Engineer: The target is a bacterial plasmid stabilization protein, or possibly one domain of it. Its site combines a helical surface with the N-terminal strand.

The target sequence: MTYCFHPAAEAEYLECIAWYESKRPGLGFTYLAEFERVMAVVCESPRRYSVEKGPDVRRIGMKRFPYNVLYRETAGAVQVLAVSHHRRRPQYWLGRL

The starting nanobody: QVQLQESGGGLVQPGSSLRLSCAASGFTFSSYNMHWVRQAPGKGPEWVSIIGSSGGTANYATSVKGRFSISRDNPSKTLYLQMNSLRPEDSAVYYCARNPGGGKILKLFDDDEYRGQGTQVTVSS

How do they meet?

Analyst: All structures and binding effects here are inferred by computation, not observed. Numbering runs sequentially along each chain, without an antibody scheme. The binder's CDR2 meets target E10, L14 and I17, its framework W47 rests against target F29 and L32, and its CDR3 reaches target Y3, F29 and E36.

Engineer: What do the binder edits T to K at position 57 and G to I at position 102 do?

Analyst: Predicted affinity increases, and both are kept. In CDR2, T57 lay against target L14, whereas the longer, positive K57 forms a salt bridge with target E15. In CDR3, I102 leans on target E36, where glycine only grazed the surface. Either edit could be responsible.

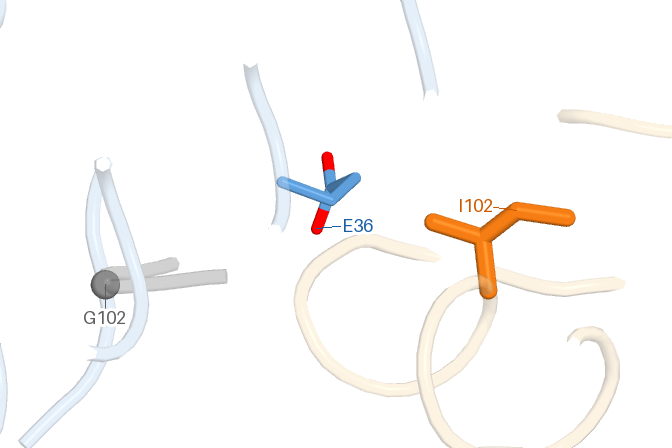
G to I at position 102 near target E36, with the old binder overlaid on the new pose, the old residue gray, the new orange and the target blue. These views use one predicted model apiece and draw its polar contacts as dashes; the discussion ignores those that don't recur across predictions.

Engineer: How about G to S at position 52 and L to F at position 106?

Analyst: The modelled interface deteriorates sharply. S52 presses on target E10, but F106 loses leucine's contact with target F29. The pose shifts, and binder T62 loses its hydrogen bonds to target E21. Added bulk at either position may be the cause.

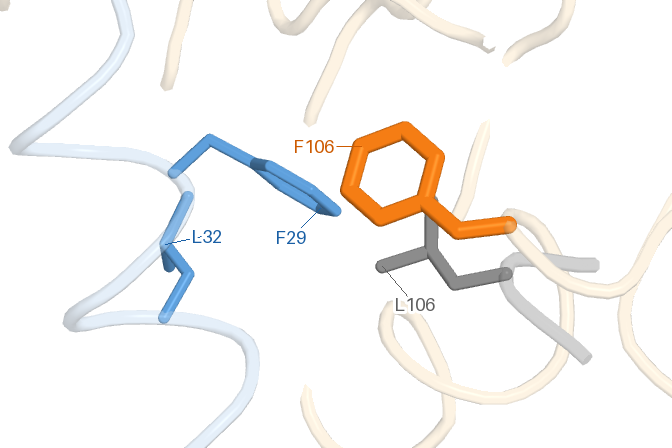
L to F at position 106, with target F29 and L32.

Engineer: And P to N at position 100 with F to I at position 109?

Analyst: This candidate is expected to be a stronger binder and becomes the best design so far. Proline only brushed the target, while N100 nestles against target T2 and Y3, hydrogen bonds to the Y3 backbone, and bonds through its own backbone to target E36. Proline has no hydrogen bond donor, which may explain the gain, though I109, without lasting contact, arrives alongside.

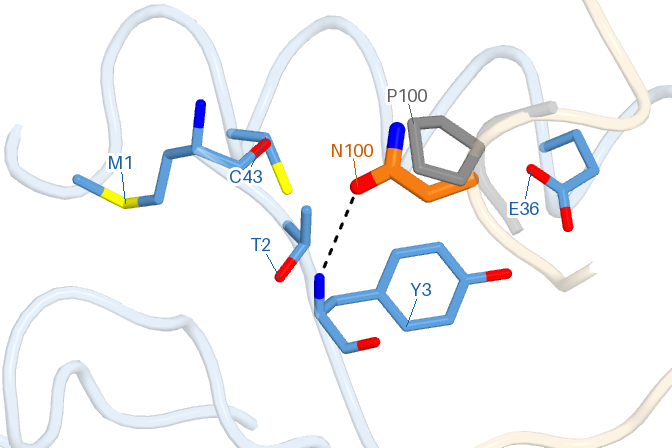
P to N at position 100, with target T2, Y3 and E36.

Engineer: What follows from G to N at position 101 and I to F at position 109?

Analyst: Predicted affinity is about the same, so neither is kept. These CDR3 positions engage the target consistently neither before nor after.

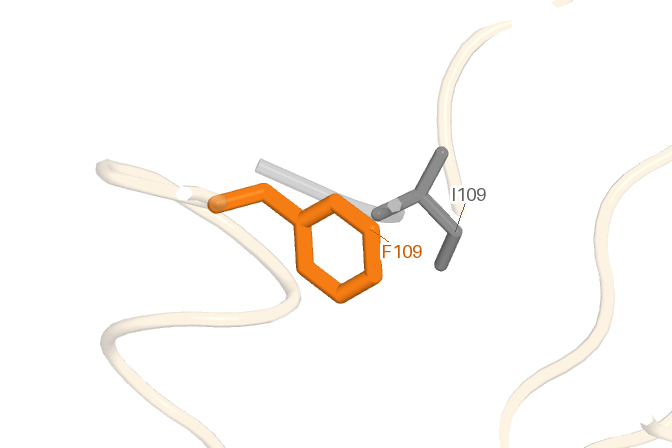
I to F at position 109, with the old binder overlaid on the new pose and no target residue near enough to draw.

Engineer: Take K to R at position 57 and L to I at position 108.

Analyst: The modelled interface holds level, and the best design so far stands. Arginine preserves the charge, the salt bridge to target E15 and the contact with target L14. Position 108 stays uninvolved, while binder H35 slips off target L32.

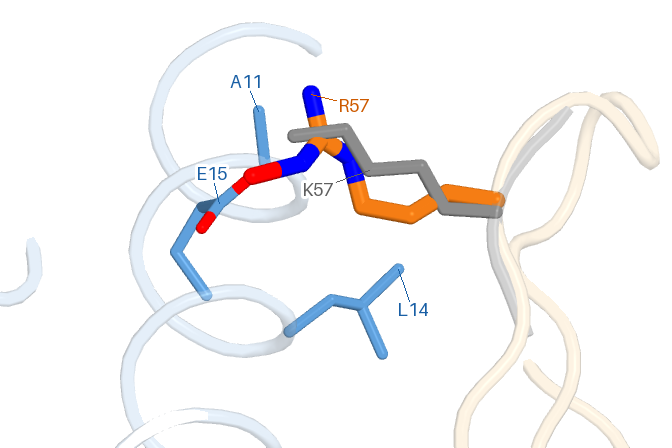
K to R at position 57, with target A11, L14 and E15.

Engineer: What about N to P at position 100 and L to D at position 106?

Analyst: Predicted affinity decreases. Proline still touches target Y3 but gives up asparagine's hydrogen bonds. D106 loses leucine's contact with target F29, an aromatic ring poorly suited to a carboxylate. Both losses may contribute.

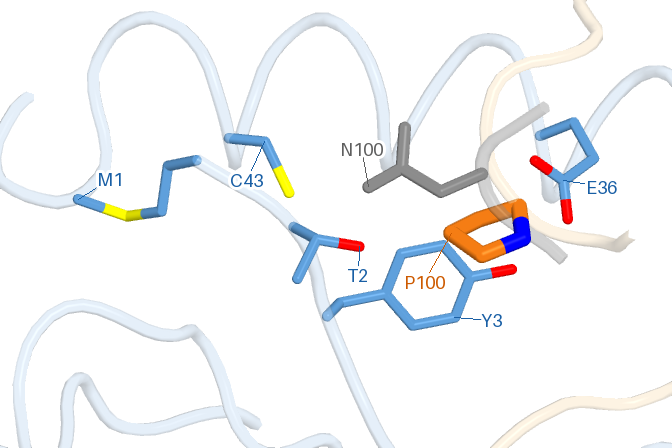
N to P at position 100, with target T2, Y3 and E36.

Engineer: And N to D at position 33 with N to Y at position 99?

Analyst: A much weaker binder is expected. No reliable pose emerges, so the new contacts are unknown. Binder N33, in CDR1, hydrogen bonded to target E10, and binder N99 to the backbone of target Y3. Aspartate might repel that glutamate, and tyrosine might crowd the strand.

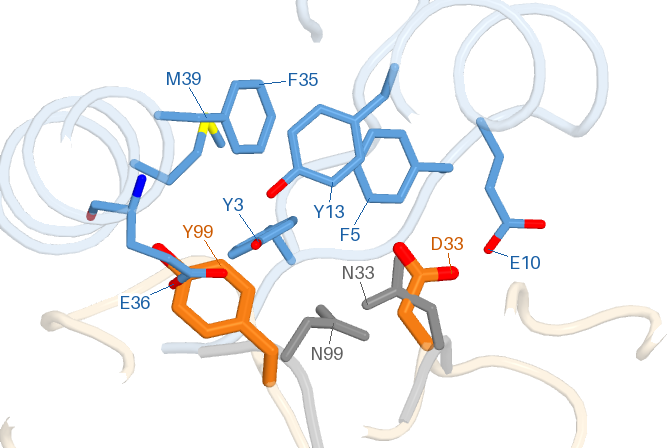
N to Y at position 99 and N to D at position 33, overlaid on the earlier pose near target Y3, E10 and E36.

Engineer: How do Y to L at position 32 and K to W at position 57 fare?

Analyst: Predicted affinity decreases greatly, and the binder cannot be placed with confidence. Leucine's side chain cannot replace the hydrogen bond from binder Y32 to target T2, nor tryptophan the salt bridge to target E15. Either loss could matter.

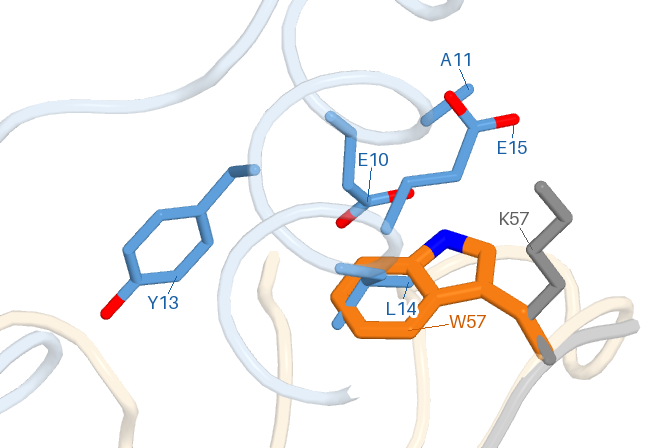
K to W at position 57, overlaid on the earlier pose near target L14 and E15.

Engineer: Consider R to H at position 98 and Y to L at position 114.

Analyst: Expected binding hardly changes, and neither edit carries forward. Binder R98 only skimmed target T2, and H98 has no stable partner. Neither does either residue at 114, so there was probably little to lose.

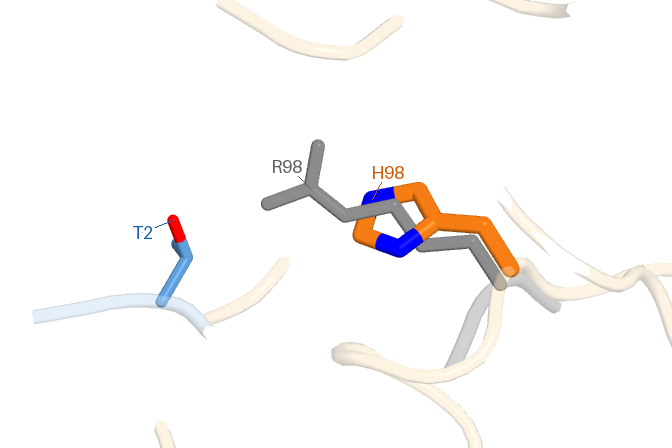
R to H at position 98, with target T2.

Engineer: What of T to D at position 28 and N to P at position 100?

Analyst: The modelled interface deteriorates. Position 28, in CDR1, has no regular contact either way. Proline again forfeits the hydrogen bonds to target Y3 and E36, making it the likelier cause, although it is not tested alone.

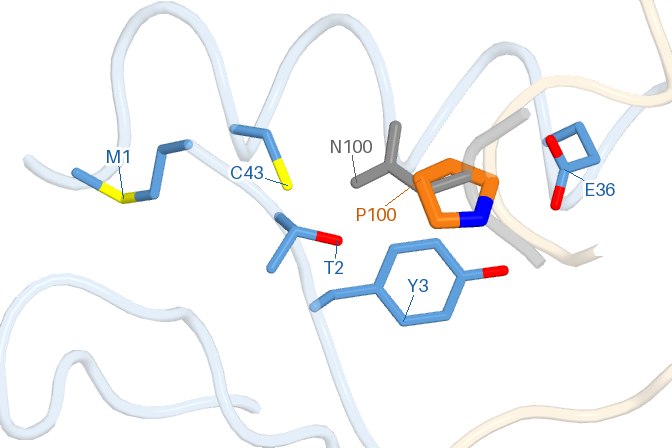
N to P at position 100, beside target T2, Y3 and E36.

Engineer: And H to F at position 35 with I to W at position 50?

Analyst: This candidate is expected to be a far weaker binder, with no dependable pose. Binder H35 sat against target L32, and binder I50 against target L14 and I17. Those partners are hydrophobic, but the larger rings may not fit.

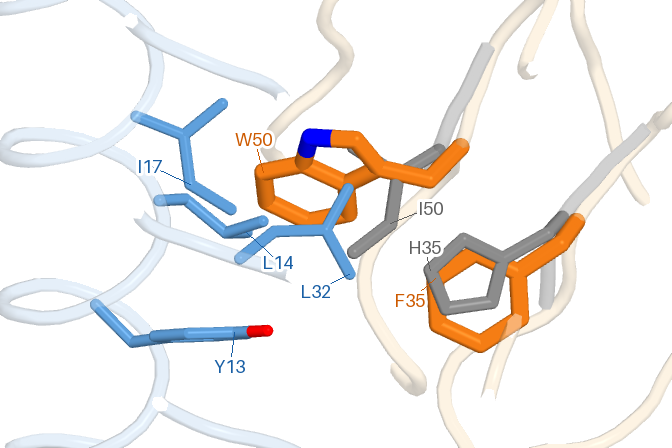
I to W at position 50 and H to F at position 35, overlaid on the earlier pose near target L14, I17 and L32.

Engineer: What happens with I to G at position 102 and I to F at position 109?

Analyst: The modelled interface improves, and both reversions join the best design so far. G102 gives up contact with target E36, which binder I105 now meets. F109 reaches target F29, while binder L106 moves from that ring to target A33 and R37. Phenylalanine brought no evident gain earlier alongside N101 and I102, so glycine's flexibility may let the loop settle differently.

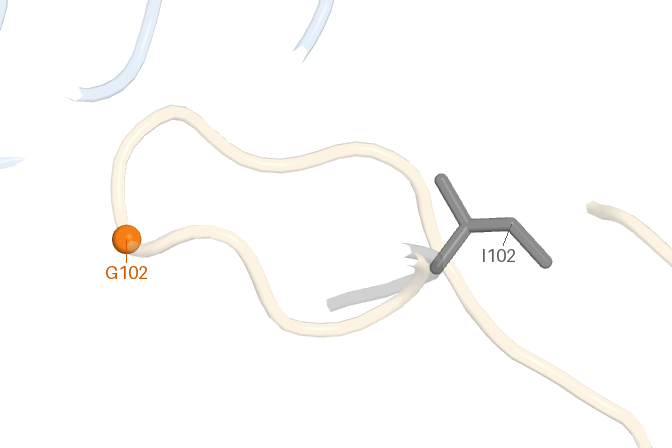
I to G at position 102, with the old binder overlaid on the new pose and no target residue near enough to draw.

Engineer: How about G to N at position 101 and L to D at position 106?

Analyst: Predicted affinity decreases steeply. Position 101 makes only glancing contacts either way, but D106 abandons leucine's packing against target A33, E36 and R37. Lost nonpolar contact is a plausible cause, as is lost flexibility at 101.

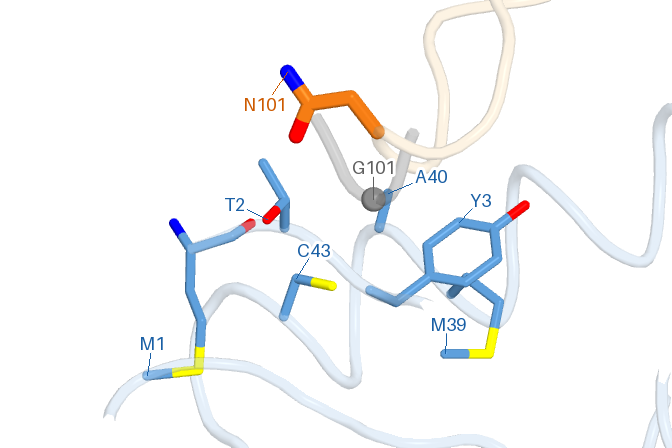
G to N at position 101, with target M1, T2 and Y3.

Engineer: And N to P at position 100 with F to L at position 109?

Analyst: A weaker binder is expected. L109 loses the ring's contact with target F29. N100 only lightly touches target Y3 and E36 in this background, and proline rests on E36, so the contacts show no clear penalty at 100.

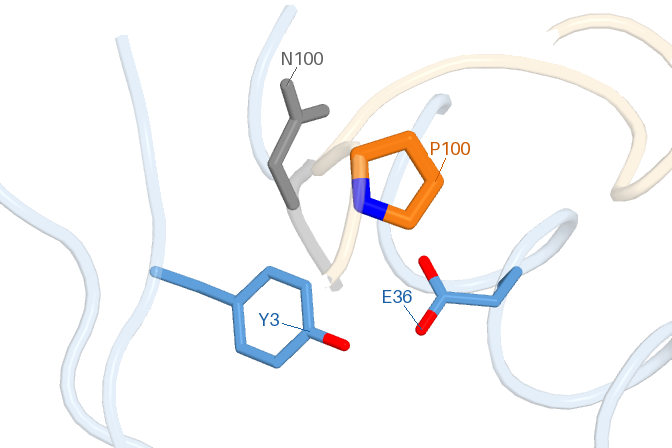
N to P at position 100, with target Y3 and E36.

Engineer: Take G to R at position 52 and N to Y at position 100.

Analyst: The modelled interface deteriorates badly. Where the old residues made faint contact, R52 gains a salt bridge to target E10 and Y100 lies against target T2, Y3 and C43. Yet the pose shifts, separating binder W47 from target L32 and binder I50 from target I17, and bringing binder E46 near the like-charged target E21. The bulkier residues seem to gain local contacts at the expense of overall fit.

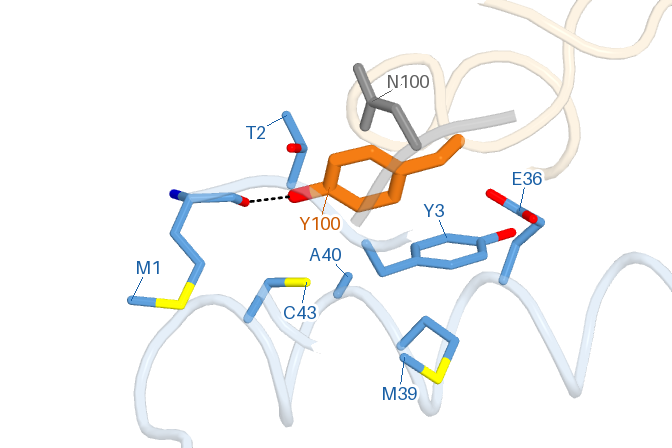
N to Y at position 100, with target T2, Y3, E36 and C43.

Engineer: What do N to E at position 99 and F to I at position 109 do?

Analyst: Predicted affinity decreases by a wide margin. E99 trades asparagine's hydrogen bond with target Y3 for one with target Y13, and sits close to target E36, which probably repels it. I109 also loses contact with target F29.

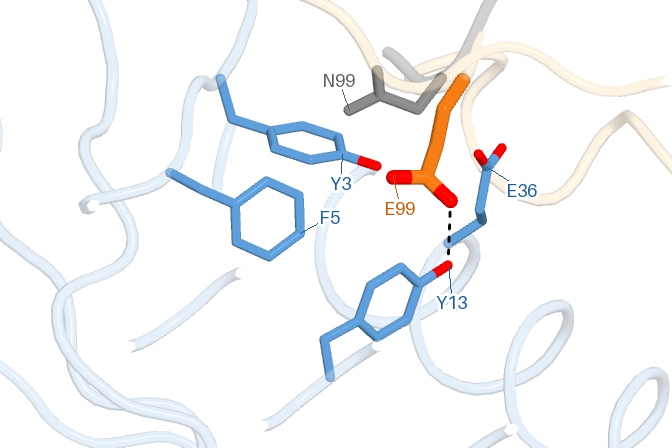
N to E at position 99, with target Y3, F5, Y13 and E36.

Engineer: Which design is best overall?

Analyst: The one with G102 and F109 restored: QVQLQESGGGLVQPGSSLRLSCAASGFTFSSYNMHWVRQAPGKGPEWVSIIGSSGGKANYATSVKGRFSISRDNPSKTLYLQMNSLRPEDSAVYYCARNNGGGKILKLFDDDEYRGQGTQVTVSS

Its modelled interface is confident, and it is expected to be a far stronger binder than the start. Only T to K at position 57 and P to N at position 100 remain. Their contacts do not fully explain the gain, since the earlier K57 salt bridge and N100 hydrogen bonds are not evident in this model.

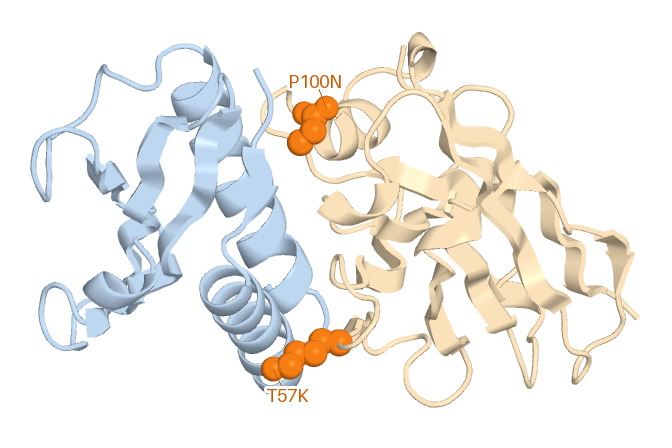
The final complex, with the target pale blue, the binder pale orange and side chains that differ from the start as orange spheres.

Engineer: What does this target want from a binder?

Analyst: The predictions favor a snug cover for target L14, I17, F29 and L32, supplied by binder H35, W47, I50 and an aromatic F109, with aliphatic I105 and L106 along the helix around target E36. They favor neutral hydrogen bonding groups nearby: binder Y32 and N99 for target T2 and Y3, binder N33 and S53 for target E10, binder N59 for the target L14 backbone, and binder T62 for target E21.

On the binder, they also favor a positive residue at 57, asparagine at 100 and glycine at 52 and 102. They disfavor acids at 33, 99 and 106, larger rings at 35 and 50, and proline at 100. Because the edits came in pairs, each single-position preference remains an inference.